# Substitutions in a minibinder against a phenylalanyl-tRNA synthetase beta chain core domain

The target is a phenylalanyl-tRNA synthetase beta chain core domain-containing protein from Mesangiospermae.

Target sequence: MHMFTHRYFTGRTMFLGQVARAGYMEVLTFVLTSHEENFDMLNRTDDGNKAVIIANPRTSEFEVVRSSLMSCLLKTLKHNIDHPRPIKIFEVGDVVSLDTSRDVGASNNRRLAALYCNSNSGFEEIMGLVDRIVKIVTHSPRIKFGQTYYVPSSEPEFFTKRQCKIVTSDGKQVGYLGIVHAEVLRKFGIPDPCTFVEIDIEALL

Starting binder sequence: DDDIEVELYRDPDGRVVLEIDQDFDSPEEAQRLDLALRVLLAQLDRHRGSHLSARVSDDGDVEFVVRRR

This is the structural model for those sequences.
């Protein structure tokens, strides 16, 4: 526990510094969210069994444990929509997935996510940020080294052909990025183009 | 009492649920809930228990408990 916790804090500090130097503002968002924000508002489907559910929720705001940082960052962007462009925010935090290999049936995953919003989508800006993050990993003797590749993807929260998976040389997906679909932006009330990335920082270590 | 407790377990239908033991209406209560959740969630990969809980007192003390079936 101590050694694992120490490595996470050290790695988090390294990521925070590099992302902040790229001009991204750190945010810390709540880990509970609505079912709608976690799925439908991201154009994602839920067959009724994809997230940890809050027992007897008191409000519609707190129905599930977040499966992704995407809705959290989009809500934060909406609340700050009057800031000068570009608006650049990021978060490092846990998301939770159902996982039948665990006795309790769920597992956490530490993610880094970033959102870039401007008059243009900033796809290259986000890819440049990914390159910085990967370089942090490759220069640490304690971190498993591997090259990353961009592989086309077709996820519904992004524009077709404006999205990709981030994959290591051994074929493991460690993240994804894309230009946020206009339908998603509309649902969150965001009037400007955005690019989003989410990276499993535990998979890089 | 005043402690915030969160629990993660499977319900009788086999679904994975998170239970919060009381209402949280104030910003201070929401902050303690957030801490309890983050403590609990950070432990998921560490334990082989079927029931996990975290409790945060109003003075910030944190307790984490794991049960195996």
């Amino acid at each position: 526990m101590h050694m694992f916790t120490h490595r996470y804090f050290t790695g988090r500090t390294m990521f925070l510094g590099q992302v902040a130097r790229a001009g991204y503002m750190e945010v810390l968002t709540f880990v509970l969210t609505s079912h709608e924000e976690n799925f439908d508002m991201l154009n994602r489907t839920d067959d009724g069994n994809k997230a940890v559910i809050i027992a007897n929720p008191r409000t519609s705001e707190f129905e599930v444990v977040r499966s992704s940082l995407m809705s959290c960052l989009l809500k934060t962007l909406k609340h700050n929509i009057d800031h000068p462009r570009p608006i650049k925010i990021f978060e490092v935090g846990d998301v939770v997935s159902l996982d039948t290999s665990r006795d309790v049936g769920a597992s956490n995953n530490r993610r880094l996510a970033a959102l870039y919003c401007n008059s243009n989508s900033g796809f290259e800006e986000i890819m440049g940020l990914v390159d910085r993050i990967v370089k942090i990993v490759t220069h640490s003797p304690r971190i498993k080294f591997g090259q990353t590749y961009y592989v086309p993807s077709s996820e519904p929260e992004f524009f077709t052909k404006r999205q990709c998976k981030i994959v290591t040389s051994d074929g493991k997906q460690v993240g994804y990025l894309g230009i946020v679909h206009a339908e998603v932006l509309r649902k969150f009330g965001i009037p400007d183009p955005c690019t989003f990335v989410e990276i499993d920082i535990e998979a890089l270590l | 009492d005043d402690d915030i407790e969160v629990e993660l377990y499977r319900d009788p239908d086999g679904r994975v649920v998170l239970e919060i033991d009381q209402d949280f209406d104030s910003p201070e209560e929401a902050q303690r809930l957030d801490l309890a959740l983050r403590v609990l969630l950070a432990q998921l990969d560490r334990h082989r228990g079927s029931h996990l809980s975290a409790r945060v007192s109003d003075d910030g003390d944190v307790e984490f408990v794991v049960r195996r079936r």

All structures and binding effects described here are computed predictions, not measurements.

## Round 1

Binder substitutions Leu18 to Pro and Leu33 to His are evaluated. Predicted verdict: a large loss. Leu18, in strand 2, forms backbone hydrogen bonds with target Ile53 and Ala55, while Leu33, in helix 1, rests against target Phe30. The variant cannot be placed reliably. Proline lacks a backbone NH and probably disrupts the strand pairing, though histidine may also contribute.

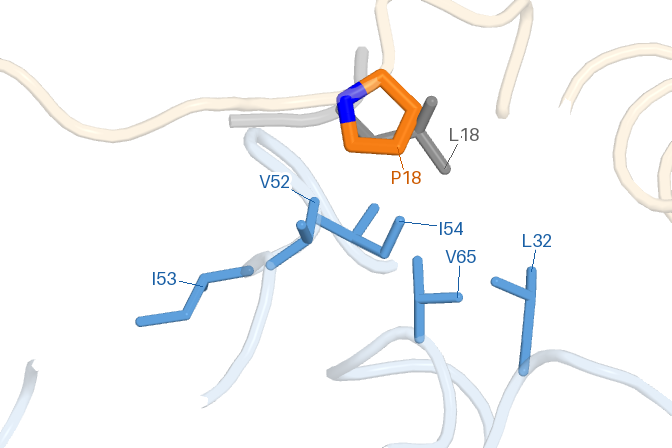
Leu18 to Pro near target Ile53 and Ile54, with the old side chain gray, the new one orange and target residues blue. Dashes in these pictures mark polar contacts in a single prediction; the text follows the consensus of the predictions, so the two can differ.

## Round 2

The binder receives Leu33 to Phe and Arg46 to His. The predicted outcome for binding is a steep decline. Residue 33 shifts from target Phe30 to Leu32, and binder Leu37 also loses Phe30. Residue 46 makes no lasting contact in either form. The larger ring may fit this hydrophobic patch poorly.

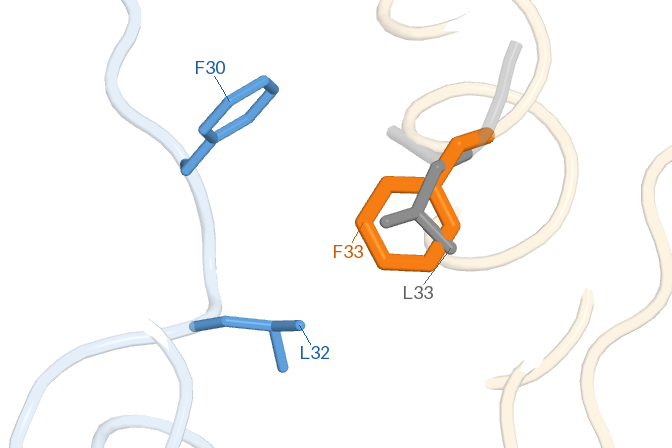
Leu33 to Phe beside target Phe30 and Leu32.

## Round 3

Leu18 to Val with Ser50 to Asn appears inconsequential for predicted binding. Valine, well suited to strands, preserves the backbone pairing and the packing against target Ile54. Residue 50, in strand 3, still only grazes target Asp103 and Val104.

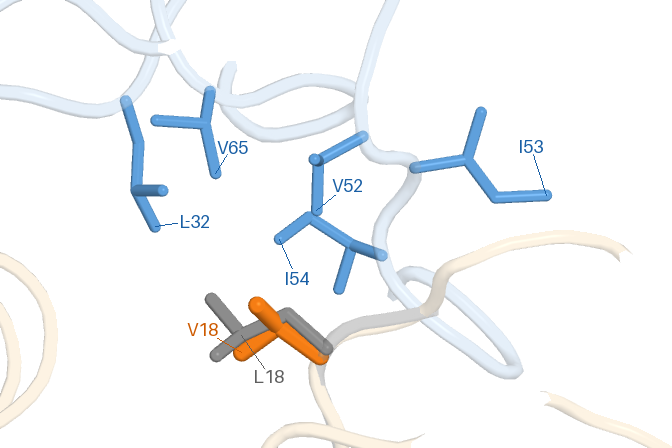
Leu18 to Val near target Ile53 and Ile54.

## Round 4

In terms of predicted binding, Val16 to Ala with Ala30 to Arg improves on the running best. Both are carried forward. In strand 2, alanine keeps target Gly105 but gives up Val52, Leu98 and a backbone bond to Ile53. In helix 1, arginine reaches target Phe62, where alanine merely brushed Phe30. Binder Arg10 also gains hydrogen bonds to the backbone of target Thr100, Arg102 and Asp103, which may help offset the lost packing.

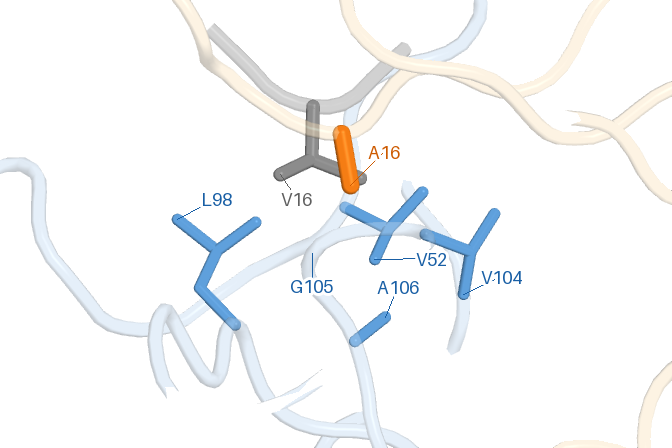
Val16 to Ala near target Val52, Leu98 and Gly105.

## Round 5

Ile20 to Trp, Leu37 to Phe, Gly49 to Ala and Asp61 to Asn are predicted to render the binder far less sticky toward the target. Trp20, in strand 2, adds packing against target Leu32 and Ile54 and moves its backbone bond from Asn56 to Arg58. Phe37 keeps target Val31 and Leu32 but loses Phe30. Residue 49 keeps its backbone bond, and residue 61 stays uninvolved. Crowding by the new rings is a possible cause.

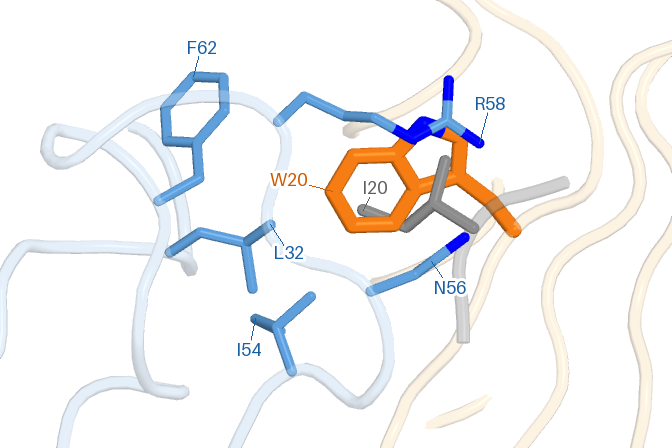
Ile20 to Trp near target Leu32, Ile54 and Arg58.

## Round 6

Of the running best and the variant with His47 to Ala and Ser50 to Asp, the better predicted binder is the variant. Both substitutions are retained. Loop residue 47 now just reaches target Arg102, and Asp50 settles against target Asp103. Adjacent acids are an unlikely source of gain, but binder Arg68 gains a salt bridge to Asp103 and binder Arg10 packs against target Val104, suggesting an indirect benefit.

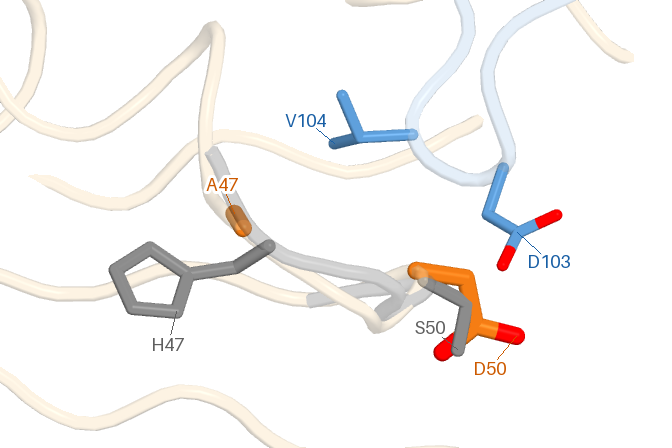
Ser50 to Asp and His47 to Ala, with target Asp103 and Val104.

## Round 7

Glu19 to Arg, Phe24 to Trp, Leu41 to Arg and Asp50 to Tyr are evaluated together. Predicted verdict: a large loss. Arg41, in helix 1, gains a salt bridge to target Asp94, but brings charge to leucine's hydrophobic site on Val31 and Val96, close to target Arg66. This plausibly costs more than the bridge returns, although the other substitutions may share the blame. Arg19 meets target Asn56, Trp24 trades Arg58 for Phe30, and Tyr50 stays against Asp103.

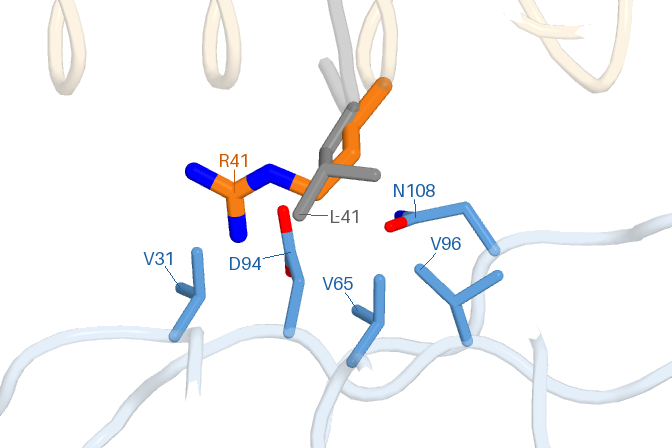
Leu41 to Arg near target Val31, Asp94 and Val96.

## Round 8

The changes to the binder are Gln22 to Trp and Leu44 to Glu. Predicted binding declines. Glu44, in helix 1, forms a salt bridge with target Arg102 but surrenders leucine's packing against Ala106 and Asn108. In the loop, Trp22 lies against target Arg58 and Phe62, while binder Asp23 loses its Arg58 salt bridge and binder Phe24 loses Phe62. Either exchange could be responsible.

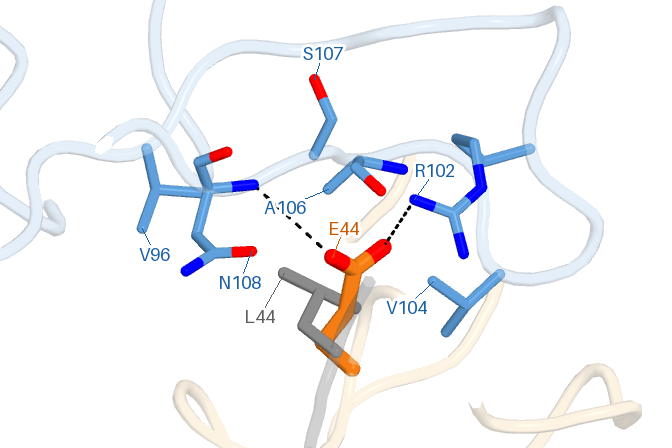
Leu44 to Glu near target Arg102, Ala106 and Asn108.

## Round 9

Phe24 to Leu with Asp45 to Asn appears to leave predicted binding unchanged. Leucine keeps target Phe62 but releases Arg58. Asparagine, in helix 1, removes a like-charge pairing with target Glu202 and adds packing and hydrogen bonding around Asn108. This seemingly favorable chemistry brings no net gain here.

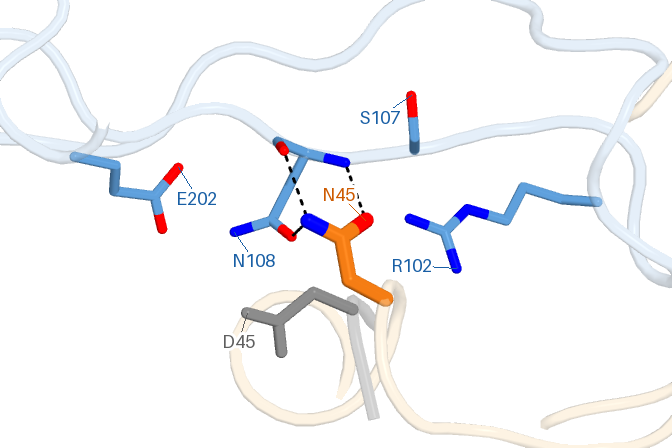
Asp45 to Asn near target Arg102, Asn108 and Glu202.

## Round 10

For predicted binding, Asp23 to Pro with Asp34 to Gln is neither a gain nor a loss relative to the running best. Proline replaces the salt bridge to target Arg58 with packing. Glutamine, in helix 1, stays against target Phe30, and its longer amide side chain hydrogen-bonds to the backbone of Thr29 and Val31. The effects may cancel, or each may be small.

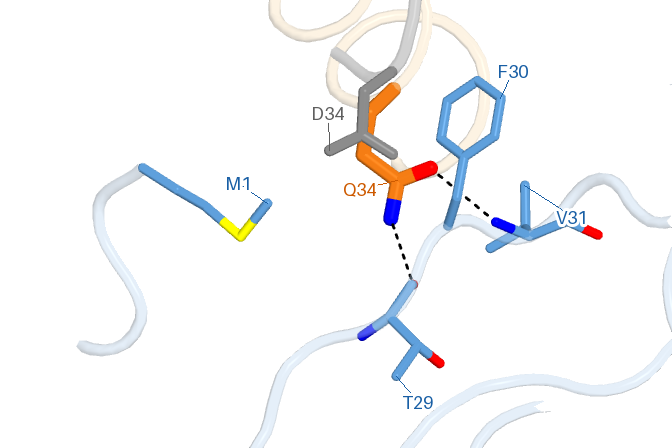
Asp34 to Gln beside target Thr29, Phe30 and Val31.

## Round 11

Leu8 to Ile, Glu19 to Leu, Asp23 to Asn and Leu44 to Lys are expected to make the binder less sticky. Ile8, in strand 1, draws away from target Val104, Asn23 loses the Arg58 salt bridge, and residue 19 remains peripheral. Lys44 gains hydrogen bonds to target Ala106 and Asn108, yet binder Leu33 and Leu37 lose Phe30, and Leu41 loses Val31. Both charged replacements of Leu44 thus accompany declines, hinting at a nonpolar preference.

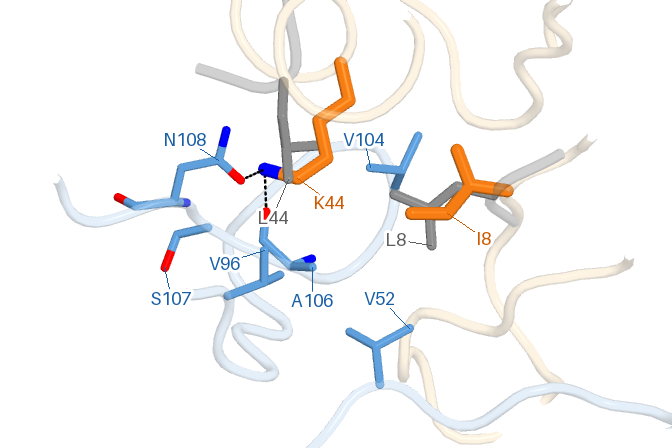
Leu44 to Lys and Leu8 to Ile, with target Val104, Ala106 and Asn108.

## Round 12

Between the running best and the variant with Phe24 to Leu and Asp34 to Gln, neither is predicted to bind better. Leu24 again holds target Phe62, and Gln34 again bonds to the backbone of target Thr29 and Val31. Both seem to be tolerated.

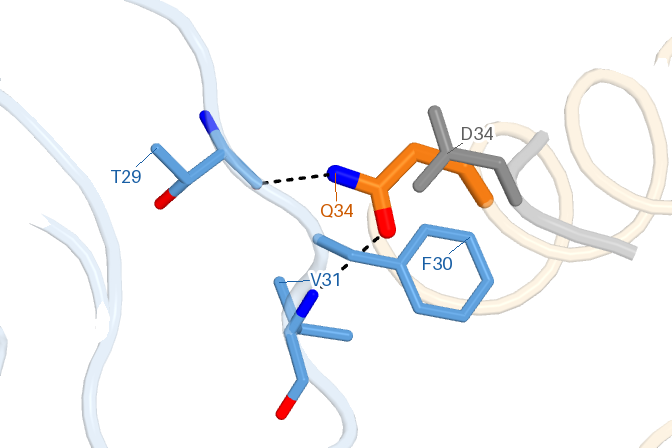
Asp34 to Gln with target Thr29, Phe30 and Val31.

## Round 13

Leu8 to Tyr and Arg30 to Phe are evaluated. Predicted verdict: neutral. Tyrosine extends its packing from target Val104 to Val52 and Ala106, and hydrogen-bonds to the Val104 backbone. Binder residue 30 moves from target Phe62 to target Phe30. Binder Arg10 loses its bonds to the target backbone, perhaps cancelling these additions.

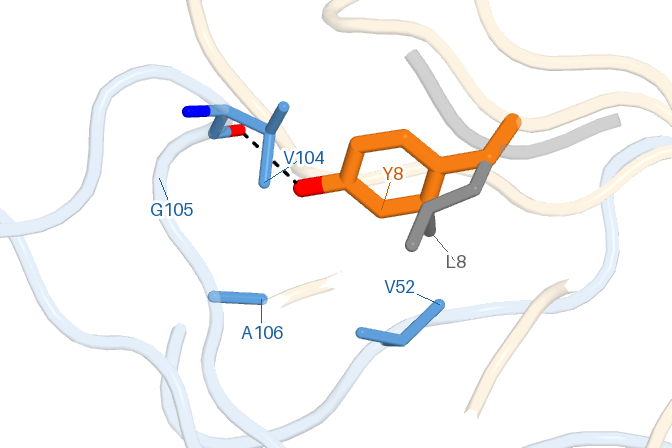
Leu8 to Tyr near target Val52, Val104 and Ala106.

## Round 14

The binder receives Leu18 to Val, Asp23 to Pro, Gln31 to Arg and Asp45 to Asn. The predicted outcome is essentially no change. Val18 preserves the strand pairing, and residue 31 has no lasting target contact. Asn45 regains its network around target Asn108, possibly offset by Pro23, which forfeits the salt bridge and only skims target Arg58.

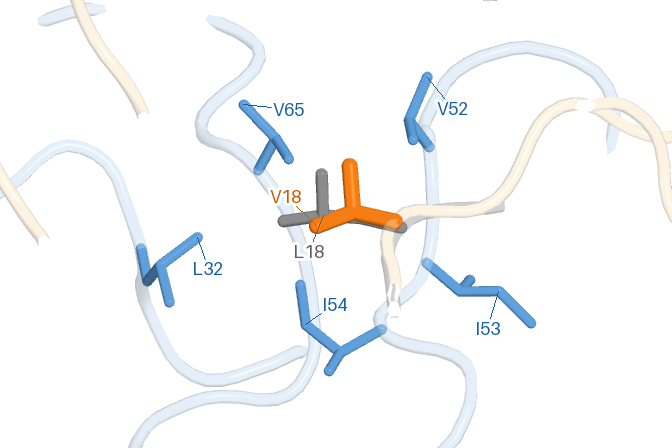
Leu18 to Val with target Val52, Ile53 and Ile54.

## Round 15

The combination of Gln22 to Lys, Asp23 to Pro, Asp34 to Gln and Asp45 to Asn appears beneficial to predicted binding, and all are carried forward. Where Gln22 only grazed target Arg58, Lys22 forms a backbone hydrogen bond to it, and Pro23 packs alongside. Gln34 and Asn45 repeat their earlier hydrogen bonds. Only Lys22 is new, the others having appeared in neutral variants, but it is never tested alone and the gain may require the combination.

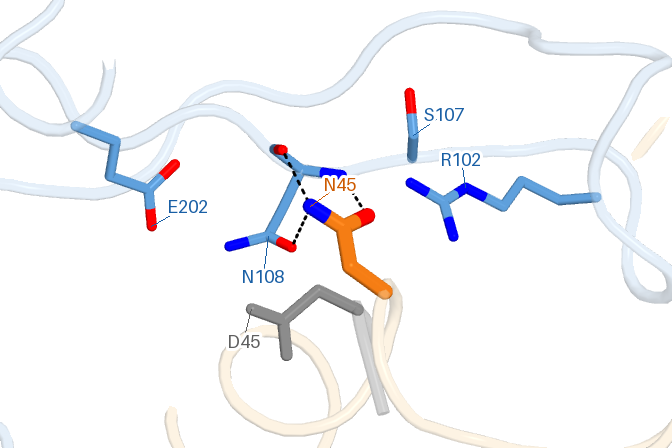
Asp45 to Asn with target Arg102, Ser107, Asn108 and Glu202.

## Round 16

In terms of predicted binding, Ile4 to Val with Phe24 to Leu is level with the running best. Residue 4, in strand 1, makes no lasting target contact. Leu24 loses target Phe30 but keeps Phe62, again suggesting that a ring is dispensable here.

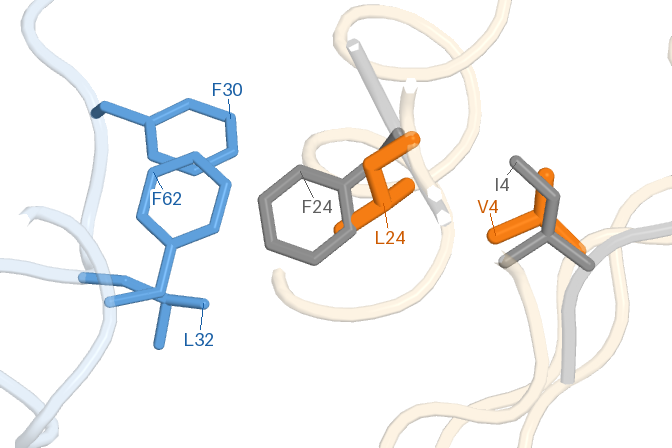
Phe24 to Leu and Ile4 to Val, with target Phe30 and Phe62.

## Round 17

Glu19 to Arg and Ala42 to Val are predicted to leave the binder no more or less sticky. Arg19 rests against target Asn56, which glutamate only brushed. Val42, in helix 1, stays at the fringe near target Asp94 and Arg110. The tolerance of Arg19 suggests that the loss in round 7 arises mainly from the other substitutions.

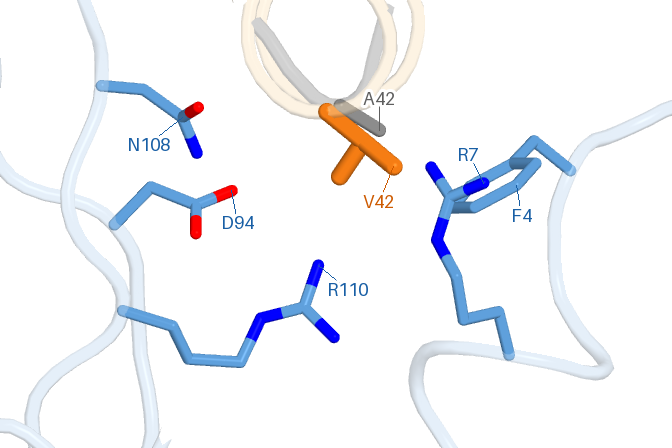
Ala42 to Val near target Asp94 and Arg110.

## Final design and target preferences

The best design comes from round 15 and retains the substitutions of rounds 4 and 6. It is predicted to bind far better than the starting design, with a confidently modelled interface.

Final binder sequence: DDDIEVELYRDPDGRAVLEIDKPFDSPEERQRLQLALRVLLAQLNRARGDHLSARVSDDGDVEFVVRRR

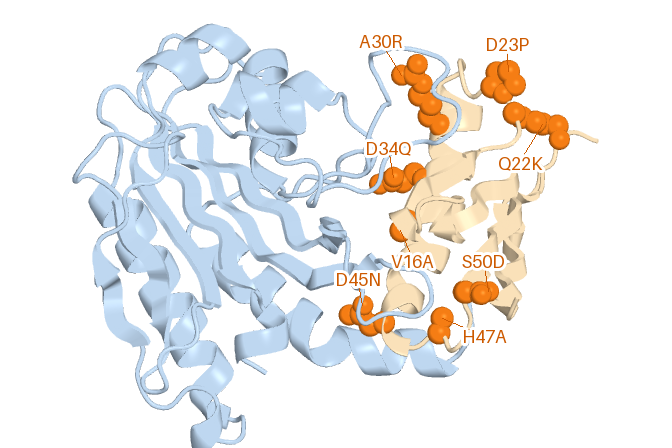
The final complex, with the target pale blue, the binder pale orange and side chains that differ from the start as orange spheres.

The predictions favor a binder strand paired with target Ile53 and Ala55, with leucine or valine at position 18. They favor leucines at helix positions 33, 37, 41 and 44, covering target Phe30 to Leu32, Val96 and Ala106 to Asn108. Phenylalanine or leucine suits position 24, against target Phe62.

Around this core, the favored design uses Arg10 to bind the backbone of the target's Thr100 to Asp103 loop, Arg30 to meet Glu61 and Phe62, and Lys22 and Pro23 to engage Arg58. Neutral amides at 34 and 45 hydrogen-bond to the target backbone. Ala16, Ala47 and Asp50 also belong to improving sets, though no substitution is tested alone.

With the same caveat, the predictions disfavor proline at 18, rings at 20, 33 and 37, and charge at 41 or 44, even where it creates a salt bridge.